# Mutating a minibinder against a putative transcriptional regulator

The target is a putative transcriptional regulator from Eubacteriales, or possibly one domain of it.

Target sequence: MSDDVSINLELSLSIERSIQAELLLLLGQKPSHGYELIQRLNDAPFMSSEVDTATIYRNLRRMDKDGLIKSHWEVSESGPGRRQYQLTSQGEATLKLWVQYLAQQKARLENFLQAYRDYDVSLAKGENGGNNLE

Starting 79-residue minibinder: MASEEERKYLYEILGALMSRVNAALESEKLSEKHKRDLAKASGQMVRAFLETIYTASFEEVYGDLEDFEDLVNEFESLM

Backbone model:
Amino acid sequence: MSDDVSINLELSLSIERSIQAELLLLLGQKPSHGYELIQRLNDAPFMSSEVDTATIYRNLRRMDKDGLIKSHWEVSESGPGRRQYQLTSQGEATLKLWVQYLAQQKARLENFLQAYRDYDVSLAKGENGGNNLE
Amino acid sequence: MASEEERKYLYEILGALMSRVNAALESEKLSEKHKRDLAKASGQMVRAFLETIYTASFEEVYGDLEDFEDLVNEFESLM
Repeated sequence: MSDDVSINLELSLSIERSIQAELLLLLGQKPSHGYELIQRLNDAPFMSSEVDTATIYRNLRRMDKDGLIKSHWEVSESGPGRRQYQLTSQGEATLKLWVQYLAQQKARLENFLQAYRDYDVSLAKGENGGNNLE
Repeated sequence: MASEEERKYLYEILGALMSRVNAALESEKLSEKHKRDLAKASGQMVRAFLETIYTASFEEVYGDLEDFEDLVNEFESLM
């Protein structure tokens, strides 16, 4: 019983992290090289915590392999060339699917919060000693 | 999993990257903020290497080192 509640909460919390969706959105706004993208991700208003640099690069490599983004070398004015990433049409389509999924998650969370508010109101009705008439 | 010879090669690549990181950290051409960012990001890349060198495939570790080089290139471009 408590294990079931703990498992459900754990699954809900784990679904909240969508590094792929975040990276797709940022690249849709503008192409970026890896370090710039890491800075943009860490500064984003939807970021709950910093993401490890290696994890971000691994996600970019996977997304590139899956055709969601593409990269090319860009000439740097002051040093070696840099790999720049940009969104593909398949990546844009995938981002739209992520947005639909996140909208569904938002609705589920709002339903949970509403259930708590209803419960909380129930507790307020019982605060006068718990001997409320039925 | 990487063989002993493959791991030796991967360590050599890591060593070369860290030499470049150290040179950039000593450079007057990087701001103190960029030096802190480089130190933090390179540390995370080294940690990832140490966590995977004995358990991941050669391709996975090598890919992480290619990413590490991309990171170093970006900071060198700021010099």

The target's site combines two tyrosines (Tyr35, Tyr57), a stretch running from Glu50 to Ala54, and several arginines (Arg58, Arg61, Arg82, Arg83). The binder meets it with helices 2 and 3.

All structures and outcomes here are computed, so they are plausible predictions that no experiment has checked. Each design mutates the incumbent, the best binder so far, and is compared with it.

## Ala41Val

Q: What consequence does Ala41Val have for binding?

A: Essentially none is predicted. On helix 2, valine rests against target Thr53 just as alanine does. Binder Met45 gains contact with target Tyr57, but there is no clear benefit, and the starting design remains the incumbent.

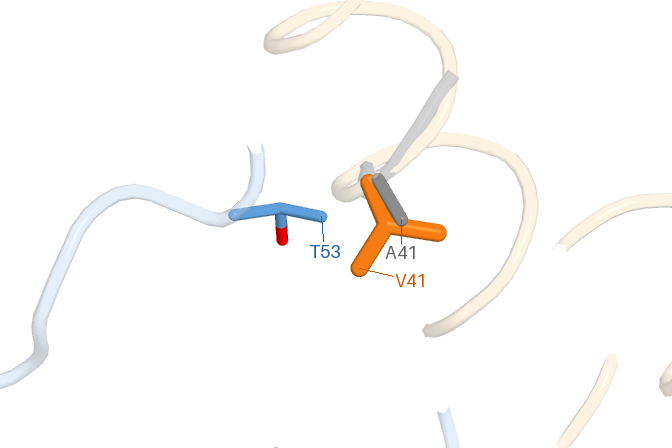
Ala41Val beside target Thr53, with the old side chain gray, the new one orange and the target blue. Throughout, dashed lines are the polar contacts of just the one model drawn; the text goes by what most predictions agree on, which may be fewer bonds.

## Glu74Lys+Ser77Arg

Q: Suppose Glu74Lys+Ser77Arg were present. Would this be a poorer binder?

A: Yes, a far poorer one is predicted. On helix 3, Glu74 hydrogen-bonds to the backbone of target Gly34 and Tyr35, and both it and Ser77 touch target Arg82. The variant cannot be placed reliably on the target. Positive charges beside that arginine may be repelled, though the two mutations' shares are unresolved.

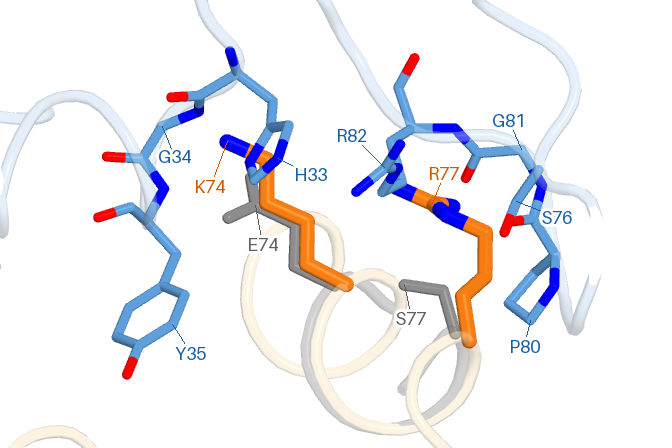
Glu74Lys+Ser77Arg overlaid on the incumbent's pose, near target Gly34, Tyr35 and Arg82.

## Ala48Ser

Q: Does the Ala48Ser variant bind more tightly than the incumbent?

A: No, less tightly, by prediction. Ala48 on helix 2 only grazes target Ala54 and Arg58, yet serine leaves the binding arrangement uncertain. Such slight contacts explain little; serine's weaker preference for helices may contribute.

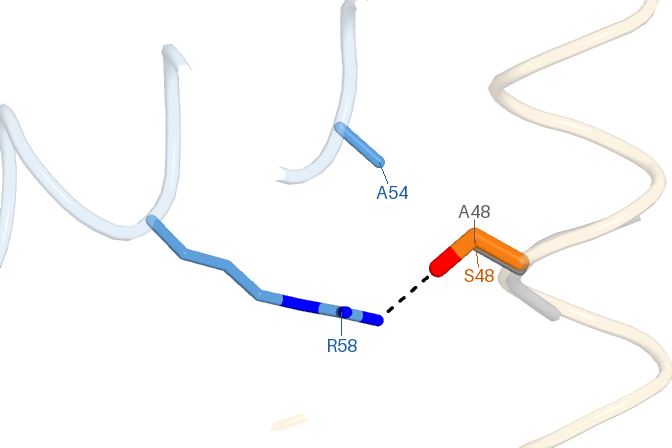
Ala48Ser near target Ala54 and Arg58.

## Glu74Arg

Q: What does Glu74Arg do to binding?

A: Predicted binding becomes much weaker. The glutamate that bonds to the target backbone at Gly34 and Tyr35 is gone, and no dependable complex emerges. A long, positive side chain probably suits neither those backbone amides nor nearby target Arg82.

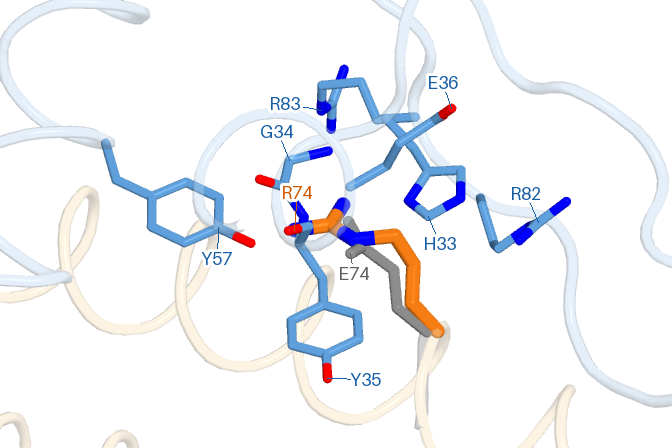
Glu74Arg overlaid on the incumbent's pose, near target Gly34, Tyr35 and Arg82.

## Phe75His

Q: Would Phe75His make this a poorer binder?

A: Yes, a poorer one is expected. Phe75 on helix 3 lies against target Tyr35, whereas the histidine variant has no trustworthy placement. A smaller, more polar ring may cover the tyrosine less well.

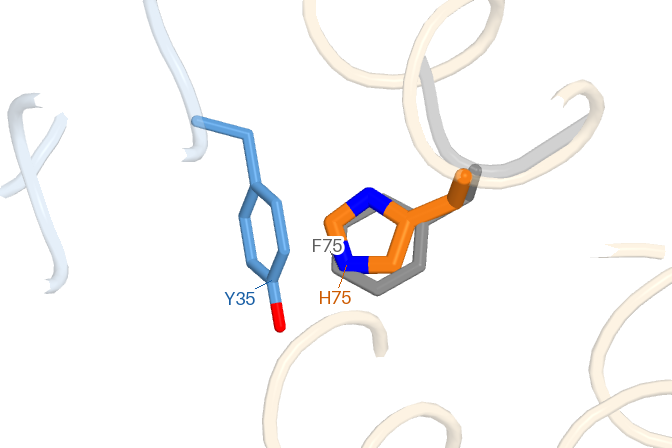
Phe75His beside target Tyr35.

## Asp64Gln+Phe75Leu

Q: Does Asp64Gln+Phe75Leu bind more tightly than the incumbent?

A: No, it is modelled to bind less tightly. On helix 3, Asp64 forms salt bridges with target Arg58 and Arg61, while Phe75 meets target Tyr35. The variant's contacts are uncertain. The loss of the charge, the ring or both could be responsible.

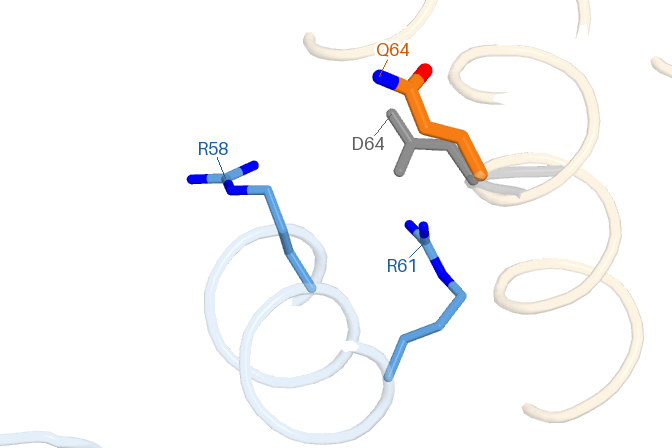
Asp64Gln near target Arg58 and Arg61.

## Asp70Ser

Q: What consequence does Asp70Ser have?

A: Predicted binding is about unchanged. Asp70 on helix 3 forms a salt bridge with target Arg83, while serine merely brushes that residue and target Trp73. Binder Met45 gains contact with target Tyr57, and binder Glu76 leaves target Pro80. The salt bridge appears dispensable, but the incumbent stays.

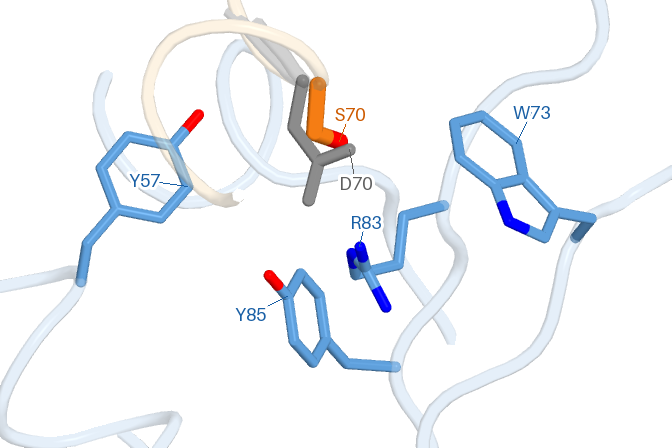
Asp70Ser among target Tyr57, Trp73, Arg83 and Tyr85.

## Gly63Ala+Glu74Asn

Q: Suppose Gly63Ala+Glu74Asn were present. Would the binder be poorer?

A: No, it is predicted to be better, and both helix 3 mutations are carried forward. Gly63 makes a backbone hydrogen bond to target Arg61, whereas alanine packs against that arginine and may also steady the helix. Asn74 still touches target Tyr35 and Arg82 but lacks glutamate's bonds to the target backbone.

Meanwhile, binder Asp70 trades its salt bridge for hydrogen bonds to target Tyr57 and the backbone of target Arg83, and binder Met45 reaches the same tyrosine. Neither mutation can be credited alone, but position 74 evidently can do without a negative charge in this setting.

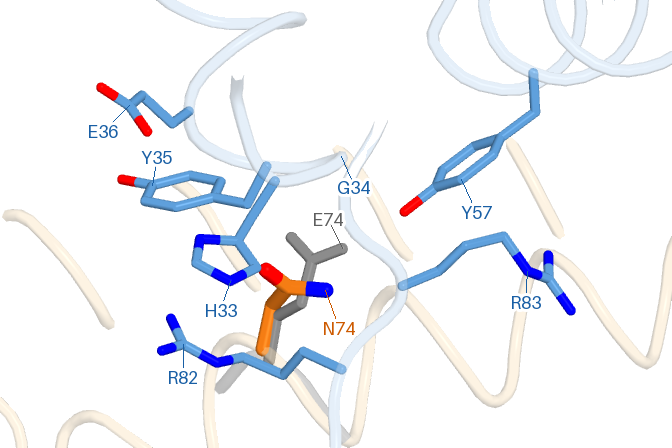
Glu74Asn near target Gly34, Tyr35 and Arg82.

## Lys40Arg

Q: Does the Lys40Arg variant bind more tightly than the incumbent?

A: No, far less tightly, by prediction. Lys40 on helix 2 forms a salt bridge with target Glu50. Arginine keeps the charge yet yields no reliable complex. Its broader tip may fit poorly, though the contacts do not explain so large a loss.

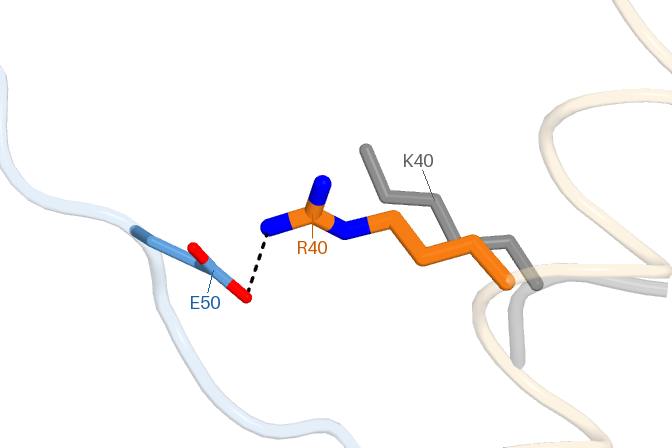
Lys40Arg beside target Glu50.

## Asp70Phe

Q: How does Asp70Phe affect binding?

A: Computed binding becomes much weaker. Asp70 now hydrogen-bonds to target Tyr57 and the backbone of target Arg83. Phenylalanine's side chain can make neither bond, and the binder's position becomes doubtful. Since serine is tolerated in the starting design, bulk may matter more than lost charge.

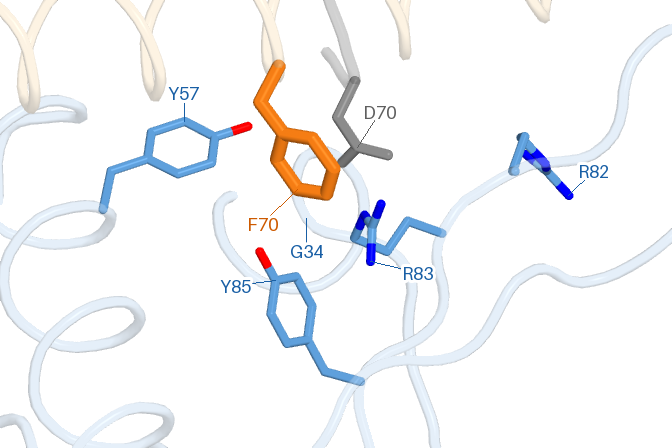
Asp70Phe among target Tyr57, Arg82, Arg83 and Tyr85.

## Asp67Asn

Q: With Asp67Asn, would this be a poorer binder?

A: Yes, a far poorer one is predicted. Asp67 on helix 3 lies against target Tyr57 and forms a salt bridge with target Arg61. Asparagine is nearly the same shape but neutral, and gives no convincing complex, which suggests that the charge matters here.

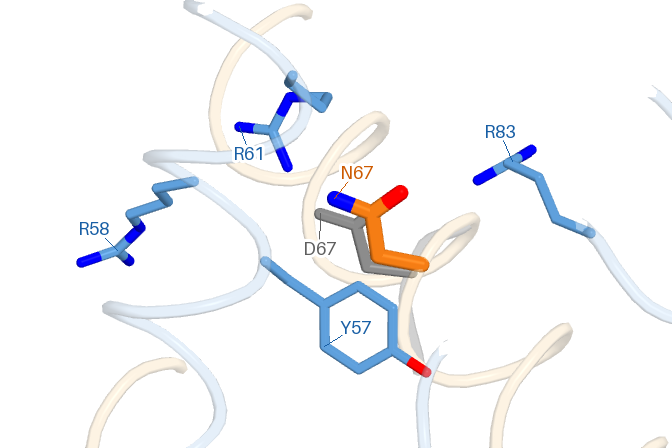
Asp67Asn overlaid on the incumbent's pose, near target Tyr57, Arg58 and Arg61.

## Ala41His

Q: Does the Ala41His variant bind more tightly than the incumbent?

A: Yes, tighter binding is predicted, and the mutation is kept. Alanine touches only target Thr53; histidine also hydrogen-bonds to it and reaches target Tyr35. That tyrosine gains contact with binder His34 and, through its backbone, a hydrogen bond with binder Asn74. Binder Asp70 also settles against target Arg83. Histidine's reach and polarity may supply what valine lacks.

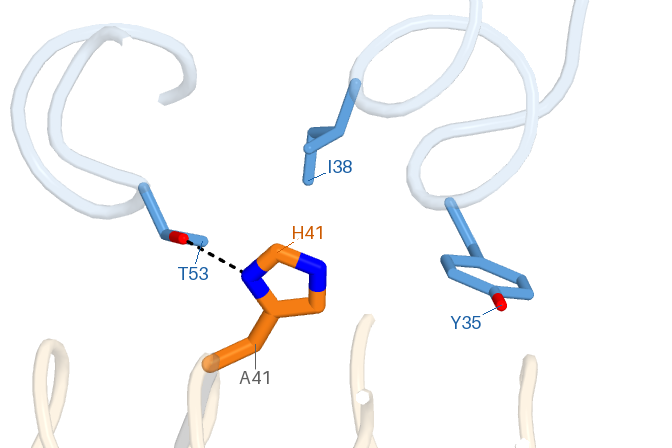
Ala41His near target Tyr35, Ile38 and Thr53.

## Met1Ser

Q: What consequence does Met1Ser have for binding?

A: Predicted binding becomes much stronger, making this design the incumbent. Neither residue, in the binder's N-terminal loop, keeps any lasting contact with the target. The backbone of binder Leu71 gains a hydrogen bond to target Tyr57, but the contacts do not explain how this mutation brings so large a gain.

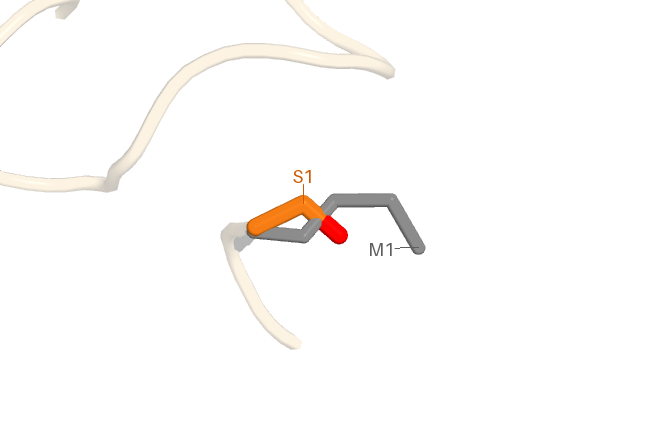
Met1Ser, with no target residue near enough to draw.

## Thr52Met

Q: Suppose Thr52Met were present. Would the binder be poorer?

A: Yes, far poorer, by prediction. At this helix 2 position, both threonine and methionine only skim target Arg58. The hydrogen bond between binder Leu71 and target Tyr57 disappears, hinting at an indirect shift, but the size of the loss is unexplained.

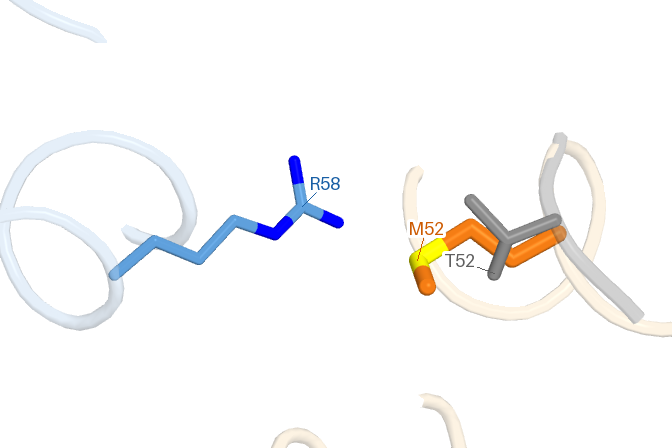
Thr52Met near target Arg58.

## His41Met+Met79Ile

Q: Does His41Met+Met79Ile bind more tightly than the incumbent?

A: No, it is expected to bind about as tightly, so the incumbent stays. Met41 loses the hydrogen bond to target Thr53, keeps histidine's packing and adds target Ile38. Position 79, at the binder's tail, stays free of stable target contact. Extra packing may offset the lost bond, though the mutations are not tested separately.

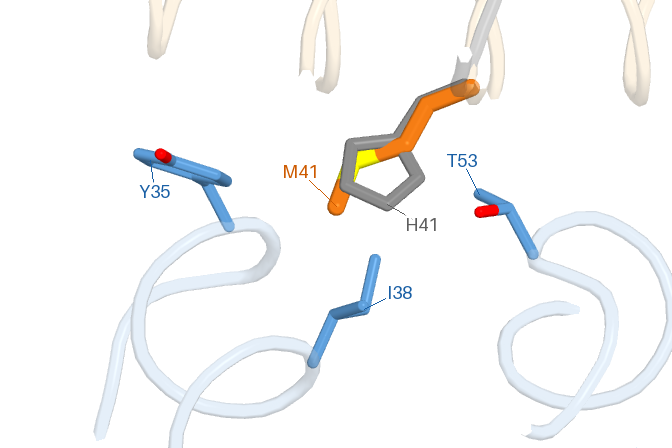
His41Met near target Tyr35, Ile38 and Thr53.

## Phe75Leu+Leu78Val

Q: What does Phe75Leu+Leu78Val do to binding?

A: Modelled binding becomes weaker. Both original helix 3 residues lean on target Tyr35. Leu75 still does, but the shorter Val78 falls away. Binder Asn74 loses its bond to that tyrosine's backbone, and binder Glu76 loses target Pro80. Thinner packing around the tyrosine is a plausible cause, with neither mutation isolated.

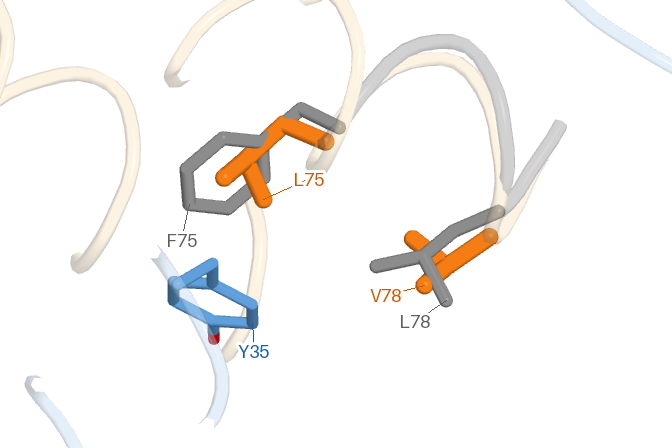
Phe75Leu+Leu78Val beside target Tyr35.

## Met1Ser+Ala41His+Gly63Ala+Glu74Asn

The best design overall carries these four mutations. It is predicted to bind far better than the starting design, with a confidently modelled interface.

Final sequence: SASEEERKYLYEILGALMSRVNAALESEKLSEKHKRDLAKHSGQMVRAFLETIYTASFEEVYADLEDFEDLVNNFESLM

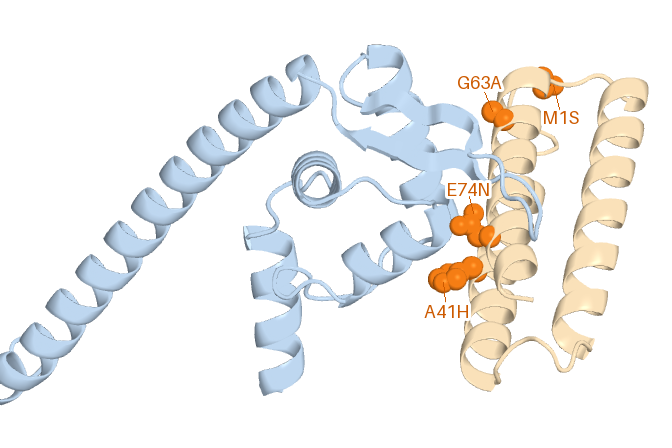
The final complex, with the target pale blue, the binder pale orange and the mutated side chains as orange spheres.

## What this target wants from a binder

The predictions favor generous packing around target Tyr35, supplied by binder His34, Asp37, His41, Asn74, Phe75 and Leu78. Position 41 seems to want enough length to span target Tyr35 and Thr53, as histidine and methionine do. Binder Gln44, Met45 and Leu71, never varied, cover target Thr53 and Tyr57 between them.

They also favor matched charges: binder Lys40 against target Glu50, and binder Asp67, probably with Asp64, against target Arg61. Small polar residues suit binder position 70, and Ala63 with Asn74 is favored as a pair. Ser1 and Thr52 are preferred for reasons the contacts leave open.

The predictions disfavor positive charge at binder position 74, arginine at 40, a neutral amide at 67, a bulky ring at 70, serine at 48, methionine at 52, and smaller replacements in the patch formed by Phe75 and Leu78.